Interviewer: How does a binder cover a patch of methionines and aromatic rings while satisfying the charged side chains around it? That is the problem posed by this site on a DUF4298 domain-containing protein from Desulfobacterales.

The target sequence is: MNIETTAKKMADVLGEAVVQETLKKLIQIEMAKCLRKMGKLEQELVPYEKRFEMSSHEAWTEYRNGKLGDDGDIMEWMMLFENFQALEKQHDRLMEINRQ

The starting design, a 94-residue minibinder, is: DFVKELEKVFDKKIDDFAEEMGQEELAKKIKKTMRELLEKYRSGEIKSVEELGREMRKRFSQFLLAEEDDEVKEALRKLFRKMYDAMKELEKKS

Predicted starting complex, target first:
């Protein structure tokens, strides 16, 4: 059974308002999880940013331009930052859905 | 050859990770992913060790995104670093 059919069956039993409120709560929970994970990643990025004296955003640009090299420290830094960017995008998409 | 030696090194490090973290299913997924990348490298689809490293980074970023357990995520970060460093060392010998 797909999600749309399941949601319609739940609404038939519980009422549309209950299902809509529950989905809105789920979105808010998932947004909070993204923010918590992003906060932890920010803490893990700080030592790199201090050591290399640039923001992770600047480092990402330099890395993509071939100016930062491919040492193990750099690759680990860029892996963590790529994960942060993915969470940021996920959070922004959930926020847009929540506003509707 | 480089690919066969690298596969052996990767498998060992992934097995150690699985044993330390109790993560046999995740380890199987990581091994499968790494074998796919190594096949692409052997065929020429991935054209350099540098590109292989970038693809490894991307795949490990996705493993981190999918994982909720902070201890497992820390171990994945360390596993990536060990595998990447081992690859770069093996490249120097070739």
């Amino acid at each position: 059974m797909n999600i749309e059919t399941t949601a319609k069956k739940m609404a038939d039993v519980l009422g549309e308002a209950v299902v809509q409120e529950t989905l809105k709560k789920l979105i808010q929970i998932e947004m909070a999880k993204c923010l918590r994970k992003m906060g932890k990643l920010e803490q893990e990025l700080v030592p790199y940013e201090k050591r290399f004296e640039m923001s992770s955003h600047e480092a990402w640009t330099e890395y993509r331009n071939g100016k930062l090299g491919d040492d193990g420290d750099i690759m680990e830094w860029m892996m963590l930052f790529e994960n942060f960017q993915a969470l940021e995008k996920q959070h922004d998409r959930l926020m847009e859905i929540n506003r509707q | 050859d480089f690919v066969k030696e690298l596969e052996k090194v990767f498998d060992k490090k992934i097995d150690d990770f699985a044993e330390e973290m109790g993560q046999e299913e995740l380890a199987k997924k990581i091994k499968k992913t790494m074998r796919e990348l190594l096949e692409k490298y052997r065929s020429g689809e991935i054209k350099s060790v540098e590109e292989l490293g970038r693809e490894m980074r991307k795949r490990f970023s996705q493993f981190l995104l999918a994982e909720e357990d902070d201890e497992v995520k820390e171990a994945l970060r360390k596993l990536f670093r060990k595998m990447y460093d081992a690859m770069k060392e093996l490249e120097k010998k070739s």

Designer: The binder meets the site with helices 3 and 4. Each trial alters the template, meaning the best design so far. The structures and effects on binding all come from a prediction model, so they are plausible estimates rather than measurements.

Interviewer: What does S61I do, in the binder's helix 3?

Designer: It is predicted to destabilize the complex severely. Binder Ser61 rests against target Glu82 and hydrogen-bonds to the backbone of target Asn83. With isoleucine, the model finds no reliable arrangement of the complex. A branched, bulkier side chain may not fit so close to the target helix.

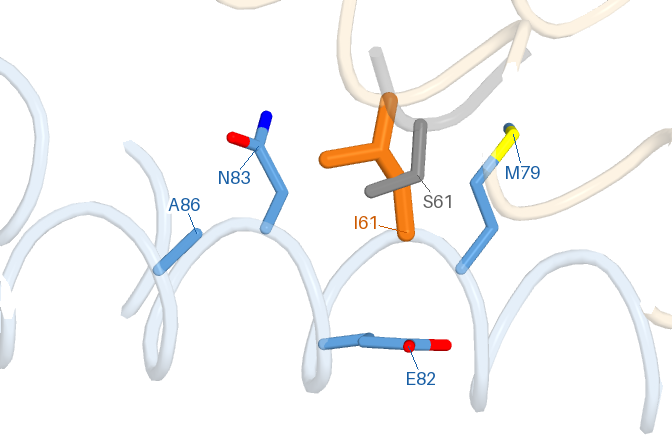
S61I is shown near target Met79, Glu82, Asn83 and Ala86, with the old side chain gray, the new one orange and target residues blue. The close-ups each come from a single predicted structure, whose polar contacts are dashed; the description keeps to bonds found in a majority of the models.

Interviewer: And R81H, in helix 4?

Designer: The predicted effect is strongly negative. Binder Arg81 forms salt bridges with target Asp73 and Glu76. Histidine still lies against target Gly72 and Asp73 and hydrogen-bonds to Glu76, but a short, mostly neutral side chain probably serves this acidic patch poorly. Binder Phe60 also loses contact with target Met79.

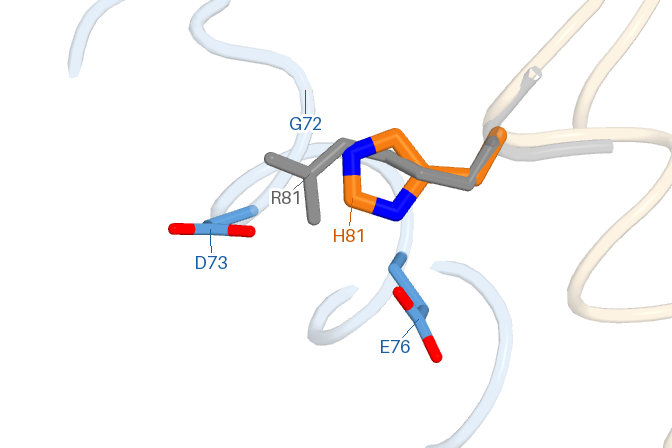
R81H is shown with target Gly72, Asp73 and Glu76.

Interviewer: How does K58H fare, in helix 3?

Designer: It is predicted to stabilize the complex, and this design becomes the template. Binder Lys58 only grazes target Glu82, whereas histidine sits against it and makes a hydrogen bond. That closer fit seems to outweigh the loss of the hydrogen bond from binder Ser61 to target Asn83.

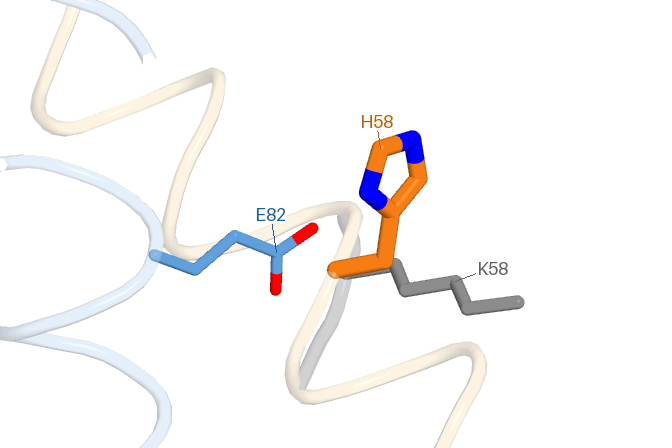
K58H is shown beside target Glu82.

Interviewer: What about R57Y in helix 3 together with D85Q in helix 4?

Designer: The pair is heavily disfavored by the calculation. Binder Arg57 lies across target Trp60, Tyr63, Met75, Met78 and Met79, hydrogen-bonding to Tyr63 and pairing its charge with Glu82. Binder Asp85 hardly reaches target Gly72. The variant cannot be placed with confidence. Losing the arginine is the likelier cause, though the replacements are not tested separately.

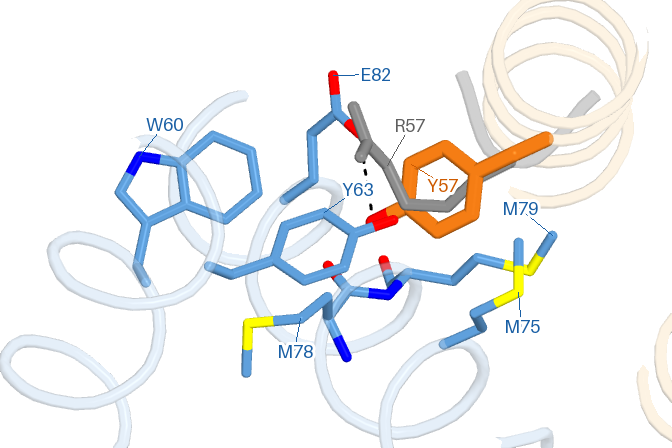
R57Y is shown among target Trp60, Tyr63, Met75, Met78, Met79 and Glu82.

Interviewer: What happens with R81L?

Designer: That design is less likely to bind, by the model. Leucine keeps contact with target Gly72 but cannot form salt bridges with Asp73 and Glu76. Contacts also lapse between binder Leu65 and target Ala86, and between binder Arg77 and target Glu76. Taken with the histidine result, this suggests position 81 needs a long, positive side chain.

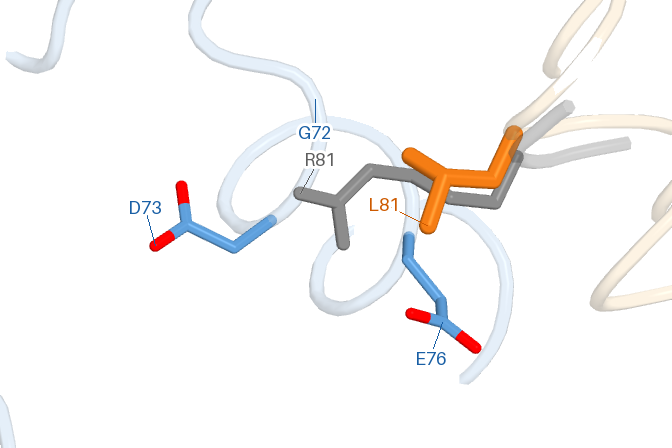
R81L is shown with target Gly72, Asp73 and Glu76.

Interviewer: And L64A, in helix 3?

Designer: The predicted effect is neutral, so the template stays. Binder Leu64 leans on target Met79, while alanine only skims Met79 and Asn83. Binder Ser61 gains a hydrogen bond to target Asn83, which may offset the lost packing.

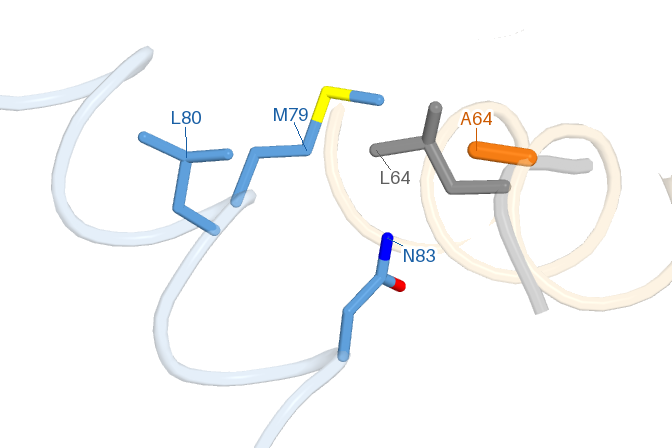
L64A is shown near target Met79, Leu80 and Asn83.

Interviewer: What does F60W do, a turn earlier on that helix?

Designer: It is predicted to destabilize the complex. Both the old and new rings rest on target Met79, so the contacts do not explain the result. Tryptophan's larger, fused ring system may simply be harder to accommodate.

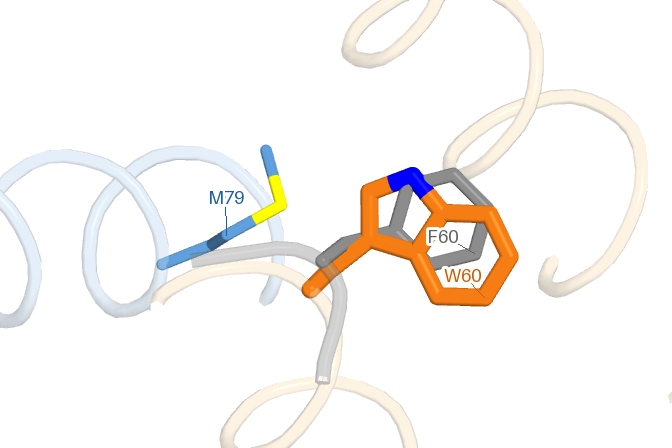
F60W is shown beside target Met79.

Interviewer: How about L65N, toward the end of helix 3?

Designer: By the model, binding is about as likely as before. Binder Leu65 touches target Ala86 and Leu87. Asparagine keeps the Leu87 contact and adds a backbone-mediated hydrogen bond with target Lys37, while binder Glu68 gains a salt bridge to target Arg36. Polar contacts apparently can substitute here, but the template keeps leucine.

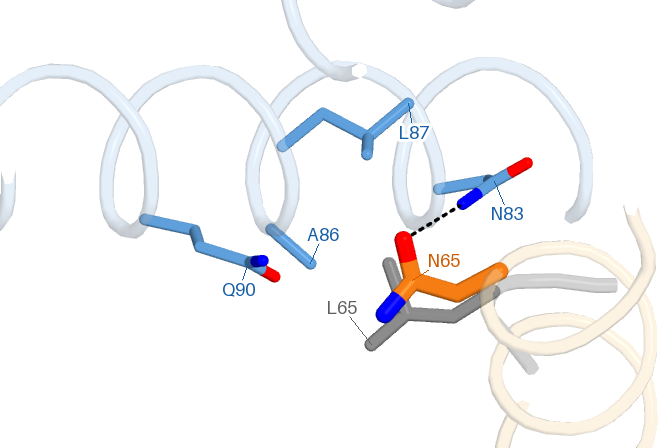
L65N is shown with target Asn83, Ala86, Leu87 and Gln90.

Interviewer: What comes of E50H with F60Y, both in helix 3?

Designer: The calculation strongly disfavors them. Binder Glu50 sits near the like charge of target Asp70, and histidine removes that pairing but scarcely reaches the aspartate. Binder Tyr60 stays on target Met79. Elsewhere, binder His58, Arg77 and Arg81 lose packing against target Glu82, Met79 and Asp73, respectively. The interface seems to loosen, but neither replacement can be blamed alone.

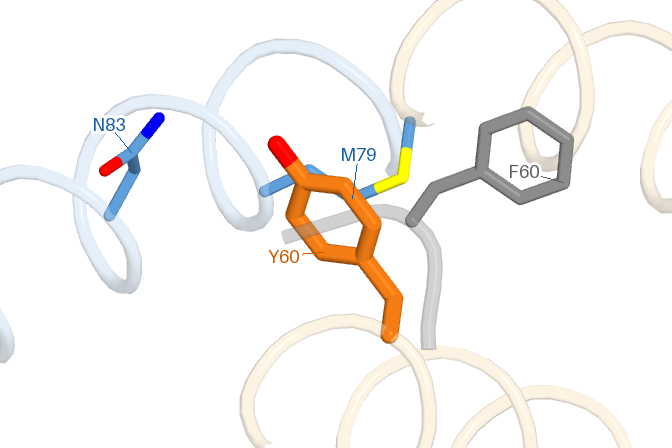
F60Y is shown near target Met79 and Asn83.

Interviewer: And E50K by itself?

Designer: It is neither favored nor disfavored by the calculation, and is not kept. Lysine makes only glancing contact with target Asp70, while the binder's own Asp70 gains a salt bridge to target Arg36. Removing the like charge at position 50 appears insufficient in itself.

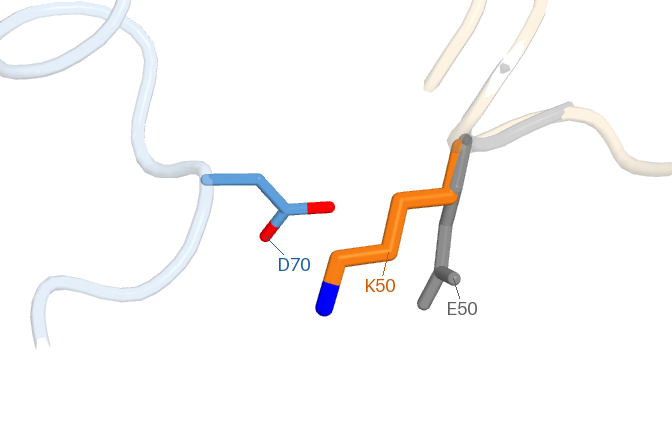
E50K is shown with target Asp70.

Interviewer: What does K88L do, in helix 4?

Designer: It makes binding far less likely, by the model. Binder Lys88 forms a salt bridge with target Asp70, which leucine merely brushes. Binder Ser61 picks up a backbone hydrogen bond with target Asn83, but that presumably cannot make up for the lost charge pair.

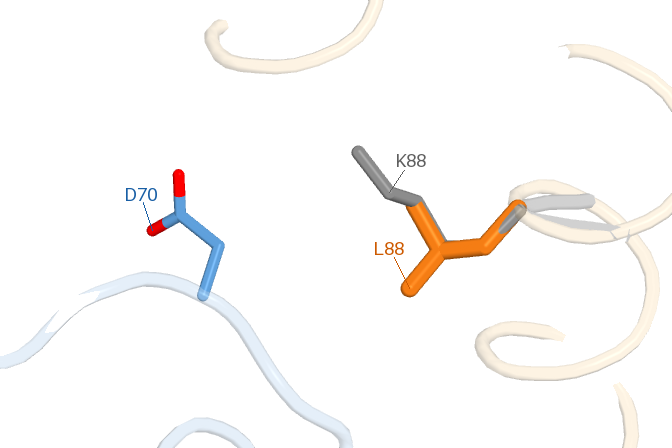
K88L is shown beside target Asp70.

Interviewer: How do R57I and F60Y fare together?

Designer: Their predicted effect is large and negative. Isoleucine retains much of the arginine's packing, but loses contact with target Trp60, the hydrogen bond to Tyr63 and the salt bridge to Glu82. Binder Tyr60 still meets target Met79. Binder Leu64 shifts from target Met79 to Asn83, and binder His58 and Phe80 lose packing on target Glu82 and Met75, respectively. Nonpolar contact alone may be inadequate at position 57, although the tyrosine clouds that inference.

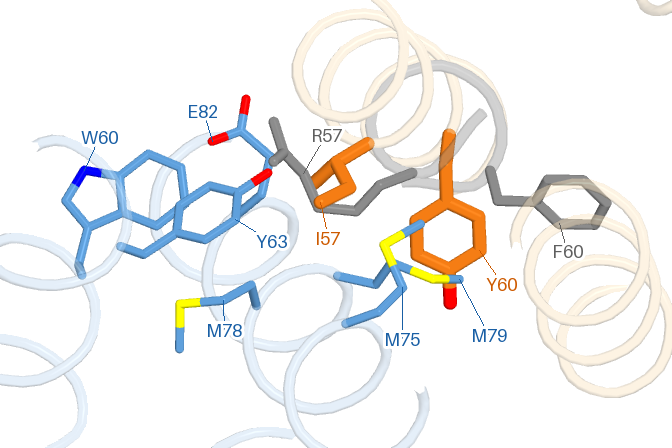
R57I and F60Y are shown among target Trp60, Tyr63, Met75, Met78, Met79 and Glu82.

Interviewer: What about E50H in helix 3 with R77T in helix 4?

Designer: This pair is favored by the calculation, and both replacements enter the template. Binder His50 now rests on target Asp70 and hydrogen-bonds to it, where glutamate presented a like charge. In the preceding template, binder Arg77 touches target Glu76, Met79 and Leu80, with a salt bridge to Glu76 and a hydrogen bond to Tyr48. Threonine keeps only the packing against Glu76 and Met79. Binder Leu64 gains contact with target Asn83, while binder Arg81 loses its salt bridge to target Asp73. The smaller threonine might let the helices settle so that histidine reaches its partner, but the credit belongs to the pair.

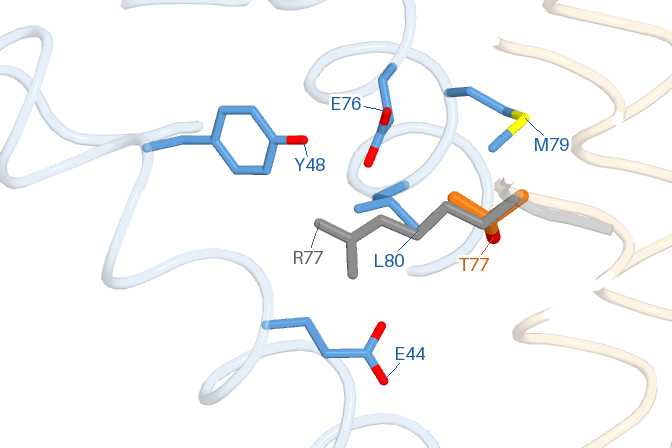
R77T is shown with target Glu44, Tyr48, Glu76, Met79 and Leu80.

Interviewer: And G53W with R57K, both in helix 3?

Designer: Together they are predicted to destabilize the complex. Tryptophan covers target Met75, which binder Gly53 hardly contacts. Lysine preserves the salt bridge to target Glu82, but gives up the hydrogen bond to Tyr63 and the contacts with Trp60 and Met75. Binder Arg81 trades packing on target Asp73 for a salt bridge. Charge alone may not replace arginine's flat, hydrogen-bonding tip, or the tryptophan may crowd it out of place.

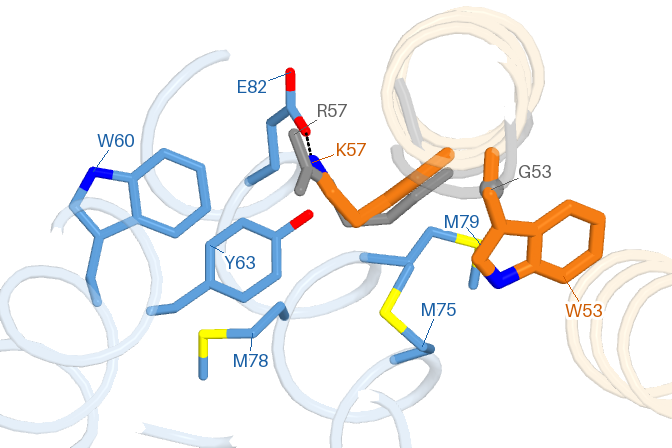
R57K and G53W are shown among target Trp60, Tyr63, Met75, Met78, Met79 and Glu82.

Interviewer: What does D1G do, at the binder's amino terminus?

Designer: Predicted stability is essentially unchanged, and the template stays. Neither aspartate nor glycine makes lasting contact with the target from this loop position.

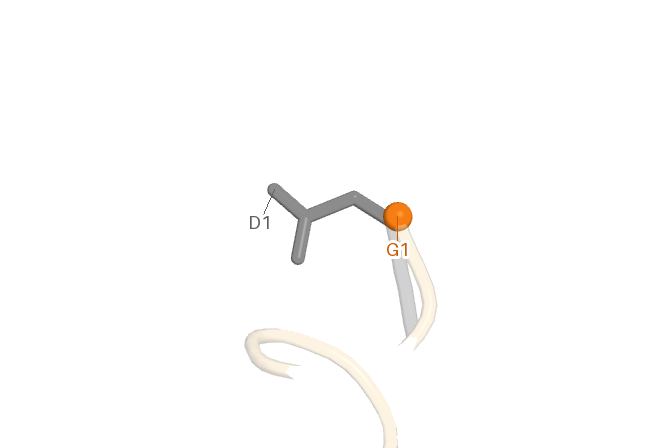
D1G is shown with no target residue close enough to draw.

Interviewer: How about R54E with F60Y, in helix 3?

Designer: The predicted effect is about neutral, so neither is carried forward. Binder Arg54 lies against target Tyr63. Glutamate keeps that contact and adds a hydrogen bond, while binder Arg57 stops packing on that ring. Binder Tyr60 remains on target Met79, and binder Glu68 comes near the like charge of target Glu30. Gains and losses may cancel. Tyrosine at position 60 thus seems tolerable in this setting.

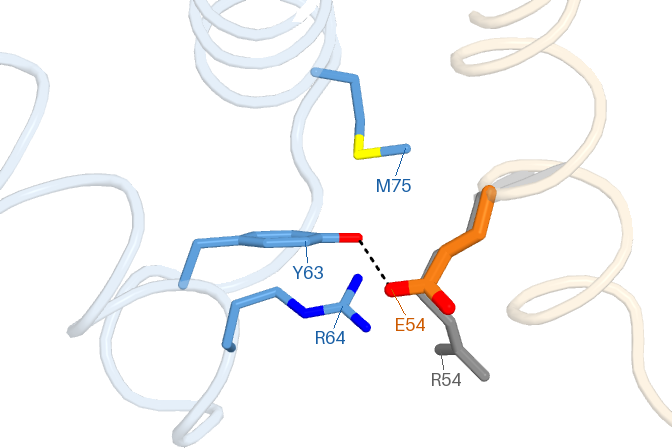
R54E is shown with target Tyr63, Arg64 and Met75.

Interviewer: Which design comes out best overall?

Designer: The one carrying K58H, E50H and R77T. It is far more likely to bind than the start, by the model, and its interface is predicted with confidence.

Its sequence is: DFVKELEKVFDKKIDDFAEEMGQEELAKKIKKTMRELLEKYRSGEIKSVHELGREMRHRFSQFLLAEEDDEVKEALTKLFRKMYDAMKELEKKS

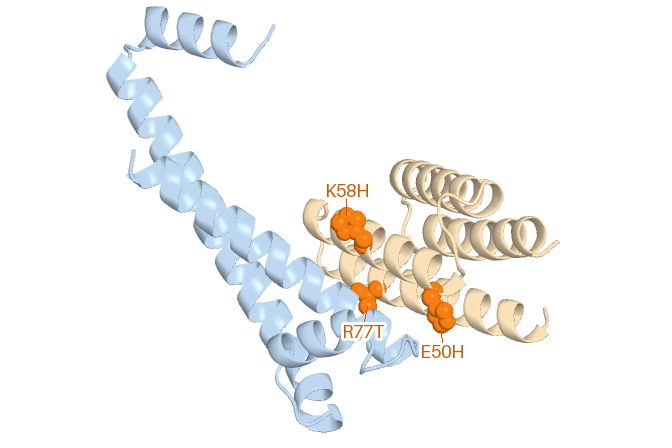
The whole final complex is shown with the target pale blue, the binder pale orange and the side chains that differ from the start as orange spheres.

Interviewer: So what does this target want from a binder?

Designer: The predictions favor covering target Met75 and Met79 with binder Phe60, Phe80 and Tyr84, while giving the surrounding acids partners that reach them. Binder Arg57 does both jobs, spanning the nonpolar patch and pairing with target Glu82. Long, positive side chains are also favored at binder Arg81, facing target Glu76, and binder Lys88, facing target Asp70. A hydrogen-bonding histidine suits binder position 58, as does one at 50 when combined with threonine at 77.

Binder positions 1, 64 and 65 tolerate the replacements tried. The predictions argue against branched bulk at 61, tryptophan at 60, and exchanging the positive side chains at 57, 81 or 88 for neutral ones, though the evidence at 57 comes only from paired replacements.